# Side-chain replacements in a minibinder against a grass DUF538 protein

A phenylalanine on a loop, flanked by two leucines, is the most distinctive residue of the site studied here. It belongs to the target, a DUF538 family protein from the grasses (Poaceae), which is paired with a 75-residue minibinder. All structures and effects on binding are computed predictions, not measurements.

Target sequence: MASSYYSLMLLLLLAATAVAEEAAAEASGGGGNATETSPTAYEMLERYGFPRGILPAGVTGYELGADGAFEVYFPRACEFLLARTWLVRYEARVSGSVAAGSLTALRGISVKVLFLWLGVGEVDRAGETLSFYIGPVATSFPIDDFAESPRCRGYDAEAAASS

Starting binder sequence: MELSEEELRQKALEDADEYIKENPGISKEDMLIILEAIKEANGIEKKKGRPEVYFDGQELDIEAFVEEYKKKLKQ

Computed backbone of the complex, before any changes:
């Protein structure tokens, strides 16, 4: 049996035990950050078959080459909880290659597993499922979990107290 | 300030102990099982330009770390 299958089962088990309520009630902040007249990074992802929730809110700009190489920019590193369980971090600059249904060679996205950070290297879409290759492991989520862009806690943490 | 590979591994070992104290549902043996799975999957994923494992913003040699963790469990 492949170790990737075993690793996936362990991560799914940990996620299931840590998430008491996996209701589809997670309300992500919505909306693009780009100007109203130009395609946003979120709209470009949607054109390649990916939901805009792959990117958190706060994109300040992006570049996309003819070969699919891309970079996406944020004011600073962005952290947030996915499904109330997974601590995810987007660096201020995220790069990779995009094609229809495929995000590869990703850099700048990490997920915390235990006390370690595992880089997300690839995201693939198959029907209504997104498969994430996170460090040495892989896991899948329904695409509907990414319908809206999440808010960055790193930004909110600096202003969250209002006190 | 960047840590040497050995210093990074030692701090990661300390954080592993801290993690268990903060998460009492996970034993040292459970952590080893998960770390071994991460190590083995990392070797399998090399064909895909394997994603890296990080601690404290620096890349961690997961193979060396798992071996040191195993040694500590046998003490």
């Amino acid at each position: 049996m492949a170790s990737s299958y075993y690793s996936l089962m362990l991560l799914l088990l940990l996620a299931a035990t840590a998430v008491a309520e996996e209701a589809a009630a997670e309300a992500s902040g919505g909306g693009g950050n780009a100007t109203e007249t130009s395609p946003t990074a979120y709209e470009m992802l949607e054109r390649y078959g990916f939901p805009r929730g792959i990117l958190p809110a706060g994109v300040t700009g992006y570049e996309l080459g003819a070969d699919g190489a891309f970079e996406v920019y944020f004011p600073r590193a962005c952290e947030f909880l996915l499904a109330r369980t997974w601590l995810v971090r987007y660096e201020a600059r995220v790069s990779g290659s995009v094609a229809a249904g495929s995000l590869t060679a990703l850099r700048g996205i990490s997920v915390k597993v235990l006390f370690l950070w595992l880089g997300v290297g690839e995201v693939d879409r198959a029907g209504e499922t997104l498969s994430f290759y996170i460090g040495p492991v892989a896991t899948s989520f329904p695409i509907d979990d990414f319908a809206e862009s999440p808010r960055c806690r790193g930004y909110d943490a600096e202003a969250a107290a209002s006190s | 300030m960047e840590l040497s590979e050995e210093e990074l591994r030692q701090k990661a070992l300390e954080d592993a102990d801290e993690y268990i104290k903060e998460n009492p549902g996970i034993s040292k043996e459970d952590m080893l099982i998960i770390l071994e799975a991460i190590k083995e999957a990392n070797g399998i994923e090399k064909k895909k330009g394997r994603p890296e494992v990080y601690f404290d913003g620096q890349e961690l040699d997961i193979e060396a770390f798992v071996e040191e963790y195993k040694k500590k469990l046998k003490q």

In the starting model, target Phe115 is surrounded by binder Asp15 and Ala16 (helix 1), Met31 and Leu35 (helix 2), Phe55 (a loop) and Phe65 (helix 3). Binder Glu52 and Tyr54 form backbone hydrogen bonds with Gly119 and Trp117 of a target strand. Each candidate makes two replacements in the running best, which is initially this binder.

## Ile26 to Gln and Val53 to Ala

Judged against the running best, Ile26 to Gln with Val53 to Ala confers diminished predicted binding, and the pair is dropped. Loop residue Ile26 has no stable target contact, whereas Val53 rests on target Leu116 and Leu118. The candidate cannot be placed with confidence. Alanine may cover these leucines too sparsely, although the glutamine could also contribute.

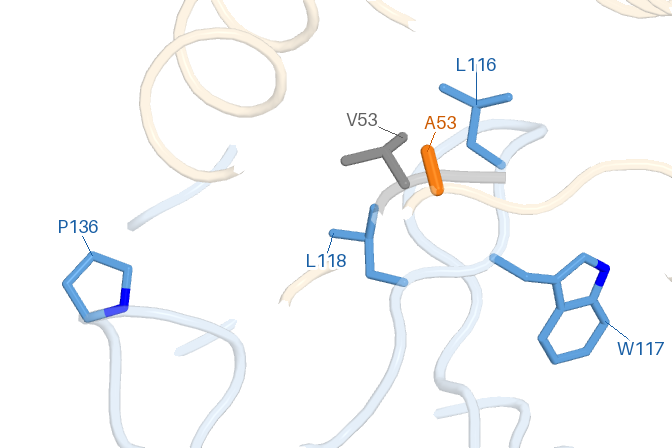
Val53 to Ala, with the old side chain in gray, the new one in orange, and target Leu116, Trp117, Leu118 and Pro136 in blue. Only one of the repeated predictions is pictured each time, with dashes for its possible hydrogen bonds; the discussion ignores those that don't recur across predictions.

## Ala37 to Gly and Phe65 to Val

Changing Ala37 to Gly and Phe65 to Val seems to hurt modelled binding, so the starting binder stays. Ala37 only grazes target Ser7, while Phe65 meets target Phe115; afterwards, no reliable binding mode emerges. Glycine may loosen helix 2, and valine removes an aromatic ring, but this candidate cannot separate the two effects.

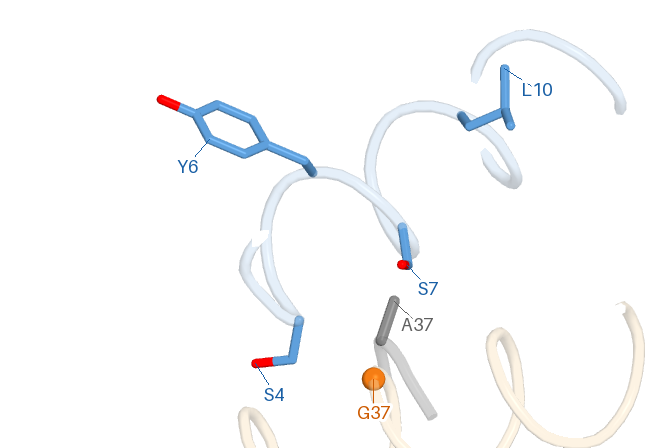
Ala37 to Gly, shown with target Ser4, Tyr6, Ser7 and Leu10.

## Ile26 to Phe and Ile62 to Met

The verdict on Ile26 to Phe with Ile62 to Met is much poorer predicted binding, and neither is kept. Ile26 lacks a steady target partner, and Ile62 in helix 3 merely brushes target Leu116, yet the candidate's placement becomes uncertain. These contacts do not explain so large a loss.

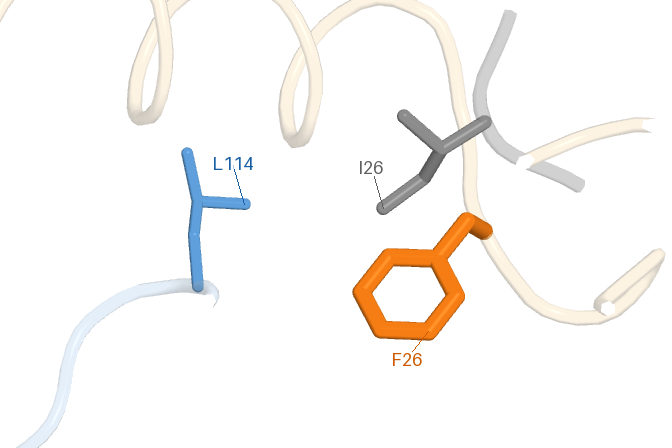
Ile26 to Phe, with the variant overlaid on the earlier pose and target Leu114 drawn.

## Asp15 to Ala and Glu45 to Met

Relative to the running best, Asp15 to Ala with Glu45 to Met confers improved predicted binding, and both are carried forward. Ala15 retains the contact with target Phe115. In helix 2, Met45 lies against target Gly135 and Pro136, which glutamate hardly reaches. Elsewhere, binder Leu35 loses target Phe115, and binder Pro51 loses target Gly119. Both replacements remove a carboxylate beside nonpolar surface, plausibly making burial less costly, but neither can be credited alone.

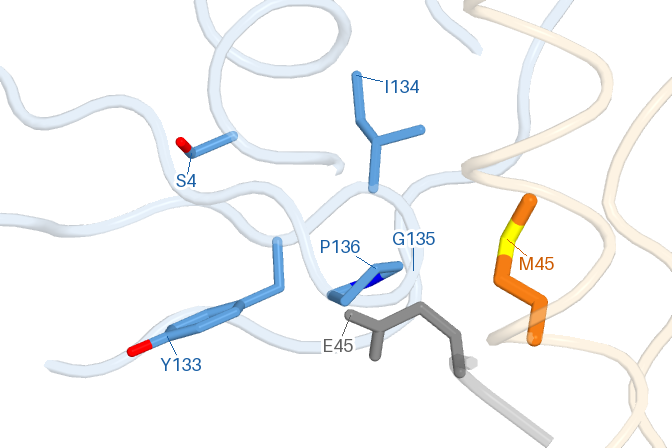
Glu45 to Met, shown with target Tyr133, Ile134, Gly135 and Pro136.

## Ala16 to Tyr and Ile44 to Asn

Changing Ala16 to Tyr and Ile44 to Asn appears to hurt computed binding severely, and the pair is discarded. In the running best, Ala16 touches target Phe115 and Ile44 of helix 2 touches target Pro136. The candidate has no dependable pose. Tyrosine may crowd the space around the phenylalanine, while asparagine offers the proline ring a polar partner.

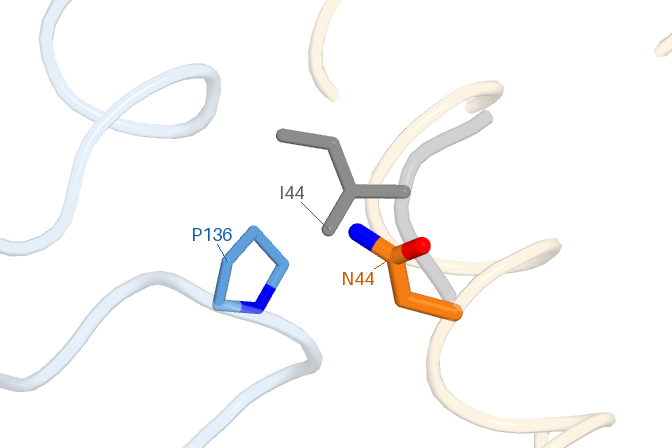
Ile44 to Asn, shown with target Pro136.

## Ala15 to Glu and Val53 to Met

For Ala15 to Glu with Val53 to Met, the prediction is far poorer binding, so the running best stands. Ala15 contacts target Phe115 and Val53 spans target Leu116 and Leu118, but the new complex is too uncertain to assign contacts. Glutamate returns a negative charge to the edge of the aromatic ring, and methionine may be too long to sit beside the strand.

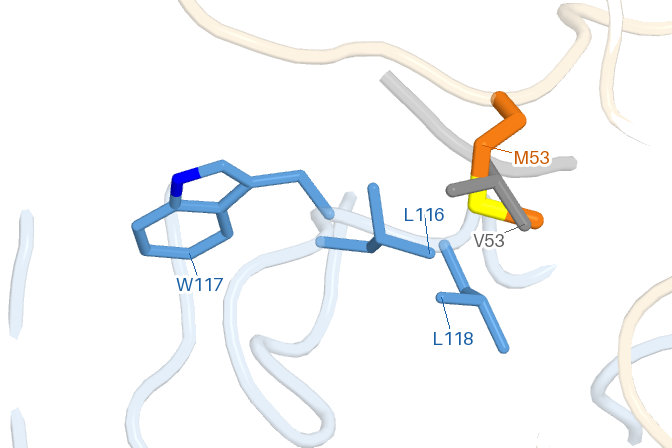
Val53 to Met, shown with target Leu116, Trp117 and Leu118.

## Ile38 to Arg and Ile62 to Thr

Compared with the running best, Ile38 to Arg with Ile62 to Thr confers greatly diminished predicted binding and is set aside. Ile38 in helix 2 sits against target Leu118, and Ile62 skims target Leu116. No convincing arrangement survives the replacements. Burying a charge against leucine is a likely cost, although the threonine may also disturb the binder's own packing.

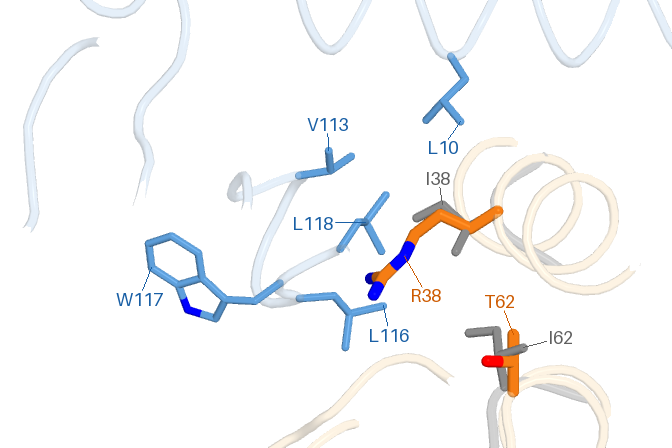
Ile38 to Arg and Ile62 to Thr, overlaid on the earlier pose, with target Val113, Leu116, Trp117 and Leu118.

## Ile44 to Tyr and Val53 to Met

Changing Ile44 to Tyr and Val53 to Met seems to weaken predicted binding, and neither is retained. Tyr44 keeps target Pro136 and adds target Gly135, while Met53 meets the same leucines as valine. The binder shifts, however: its Ile38 gains target Leu116, and its Tyr54 stops packing against target Trp117. The larger side chains may be accommodated only at the expense of the overall fit.

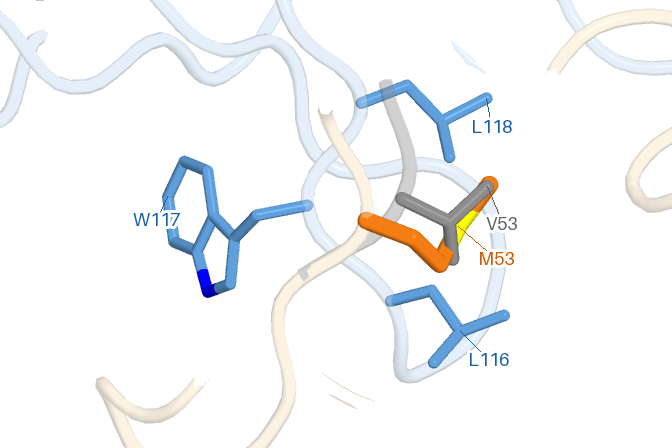
Val53 to Met, drawn with Leu116, Trp117 and Leu118 of the target.

## Met45 to Leu and Tyr54 to Leu

The net result of Met45 to Leu with Tyr54 to Leu is poorer computed binding, leaving the running best unchanged. Leu45 still covers target Gly135 and Pro136. Leu54 keeps the backbone hydrogen bond to target Trp117 but loses the packing against it, and binder Arg50 gains a contact with target Arg107. Either the missing aromatic ring or the branched shape of Leu45 could be responsible.

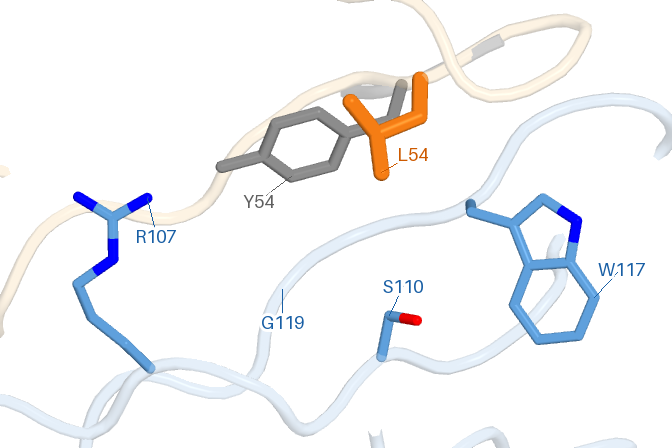
Tyr54 to Leu, shown with target Arg107, Ser110, Trp117 and Gly119.

## Ile44 to Val and Phe55 to Leu

Judged against the running best, Ile44 to Val with Phe55 to Leu confers essentially no change in predicted binding and is not adopted. Val44 preserves the contact with target Pro136. Leu55 stays on target Leu116 but gives up target Phe115. Smaller hydrophobic residues thus appear tolerable here, perhaps because other binder side chains still enclose that ring.

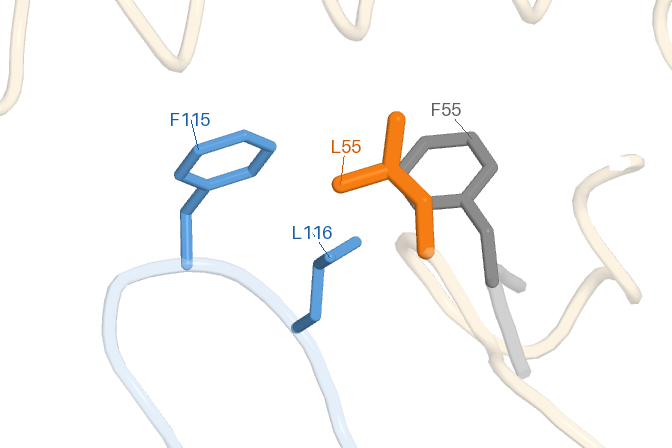
Phe55 to Leu, shown with target Phe115 and Leu116.

## Tyr19 to Asp and Met31 to Tyr

Changing Tyr19 to Asp and Met31 to Tyr is predicted to hurt binding greatly, and both are dropped. Tyr19 in helix 1 covers target Leu114, and Met31 contacts target Leu114 and Phe115. The candidate finds no well-defined position. Aspartate substitutes a charge for a broad ring, and a rigid tyrosine may not fit where methionine can bend.

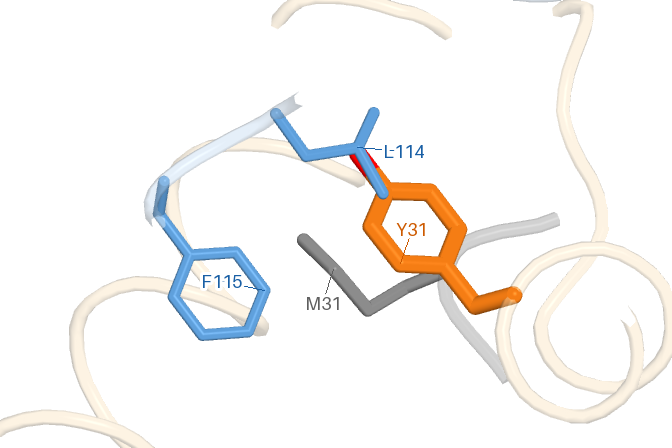
Met31 to Tyr, shown with target Leu114 and Phe115.

## Glu52 to Phe and Tyr54 to Phe

The verdict on Glu52 to Phe with Tyr54 to Phe is greatly improved predicted binding, and this candidate becomes the running best. Phe52 keeps the backbone hydrogen bond to target Gly119 and adds packing against target Leu118, Ile134, Gly135 and Pro136. Phe54 keeps its backbone bond to target Trp117 but no longer packs there, and binder Leu35 regains target Phe115. The contacts suggest that Phe52 helps by bridging the strand and the proline loop, although the two replacements are made together.

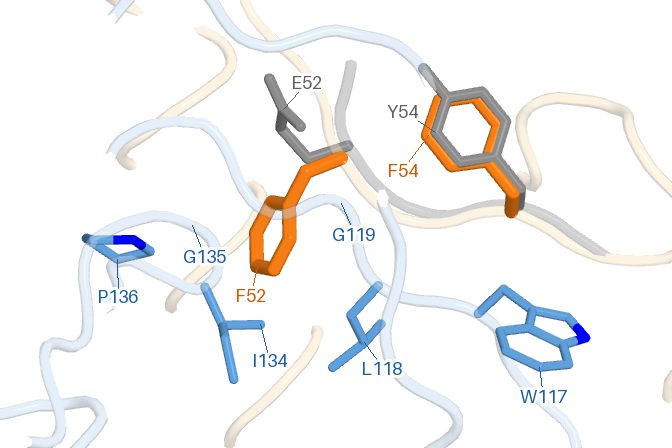
Glu52 to Phe and Tyr54 to Phe, with the old binder overlaid on the new pose, among target Trp117 to Gly119 and Ile134 to Pro136.

## Ile34 to Arg and Gly43 to Asn

Against the running best, Ile34 to Arg with Gly43 to Asn confers sharply diminished modelled binding and is discarded. Both lie in helix 2, where Ile34 contacts target Leu13 and Leu114 and Gly43 has no consistent target partner. The resulting pose is unreliable. Arginine probably suits the space between two leucines poorly, though a backbone effect from losing glycine remains possible.

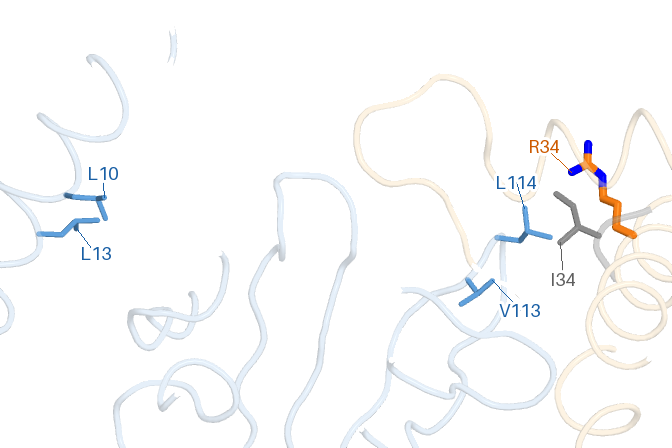
Ile34 to Arg, shown with target Leu10, Leu13, Val113 and Leu114.

## Asn23 to Asp and Phe52 to Val

Changing Asn23 to Asp and Phe52 to Val seems to hurt predicted binding badly, so neither is kept. Loop position 23 makes no lasting target contact in either form. Val52 only skims target Trp117, Leu118 and Gly119, lacking the packing and backbone bond of Phe52, and binder Ala41 loses target Pro136. This supports the inference that a large side chain matters at position 52.

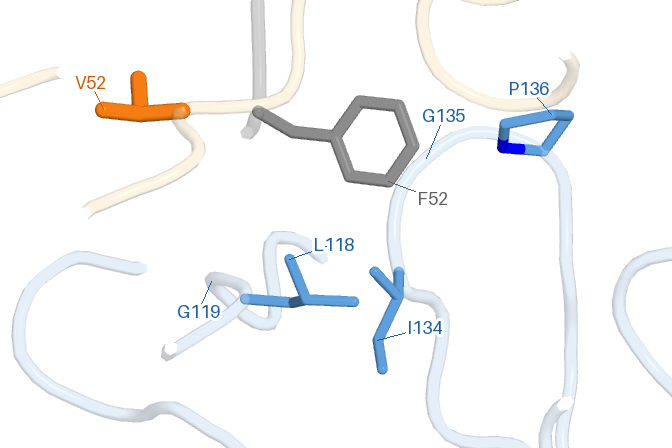
Phe52 to Val, shown with target Leu118, Gly119, Ile134, Gly135 and Pro136.

## Ile34 to Leu and Phe65 to Glu

For Ile34 to Leu with Phe65 to Glu, predicted binding is about the same, and the running best stands. Leu34 keeps target Leu114 but loses target Leu13, Glu65 lacks the contact with target Phe115, and binder Ile38 moves from target Leu118 to target Leu116. Phe65 therefore appears dispensable here, which hints that glycine contributes to the earlier loss with Ala37 to Gly and Phe65 to Val.

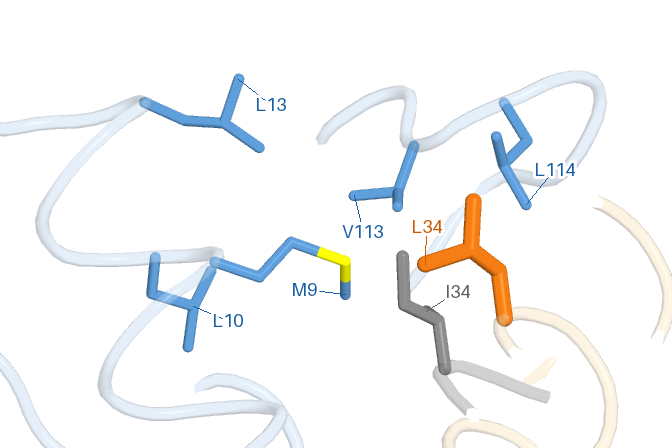
Ile34 to Leu, shown with target Met9, Leu10, Leu13, Val113 and Leu114.

## Tyr19 to Ser and Met45 to Ile

Relative to the running best, Tyr19 to Ser with Met45 to Ile confers much weaker predicted binding and is set aside. Tyr19 covers target Leu114 and Met45 covers target Gly135 and Pro136, whereas the candidate cannot be positioned reliably. Serine may be too small and polar, and isoleucine too short and branched. Each position also features in an earlier loss, but never alone.

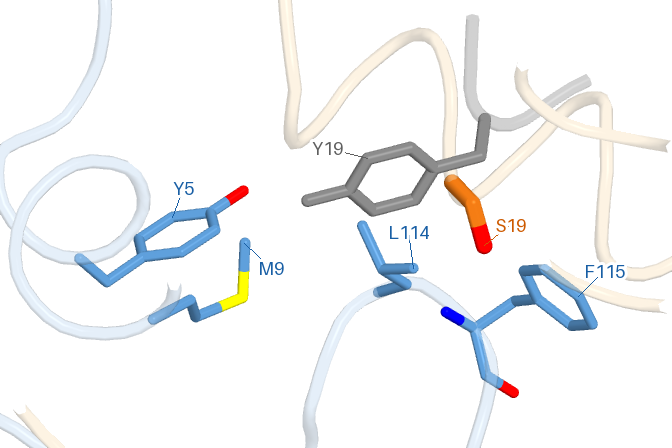
Tyr19 to Ser, overlaid on the earlier pose, with target Tyr5, Met9, Leu114 and Phe115.

## Asp15 to Ala, Glu45 to Met, Glu52 to Phe and Tyr54 to Phe together

The best design overall carries these four replacements. Its interface is modelled with confidence, and it is predicted to bind far better than the starting binder.

Final binder sequence: MELSEEELRQKALEAADEYIKENPGISKEDMLIILEAIKEANGIMKKKGRPFVFFDGQELDIEAFVEEYKKKLKQ

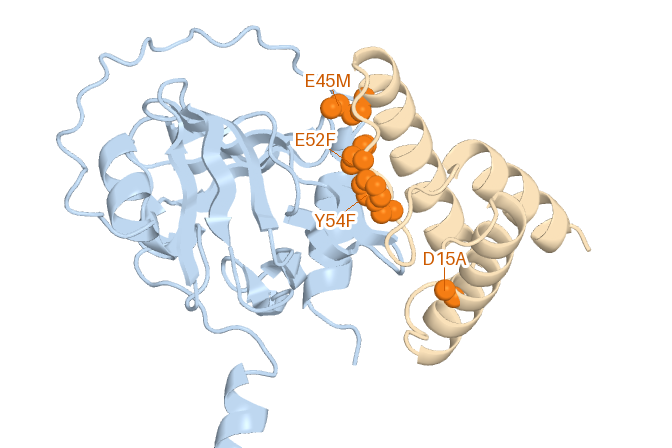
The final complex, with the target in pale blue, the binder in pale orange and the replaced side chains as orange spheres.

The predictions favor a continuous nonpolar face combined with backbone hydrogen bonds to target Trp117 and Gly119. Around target Leu114 and Phe115, they favor small residues at binder positions 15 and 16, an aromatic at 19, and hydrophobic residues at 31, 34 and 55, with leucine tolerated at the last two. Along the target strand, binder Ile38, a compact Val53 and an aromatic at 54 fare best. Toward target Pro136, the preferred binder residues are phenylalanine at 52, methionine at 45, and isoleucine or valine at 44.

The predictions disfavor charge at binder positions 15, 19, 34 and 38, added bulk at 16 and 31, a longer or shorter side chain at 53, and valine at 52. Because every replacement is tested with a partner, each of these single-position preferences remains an inference.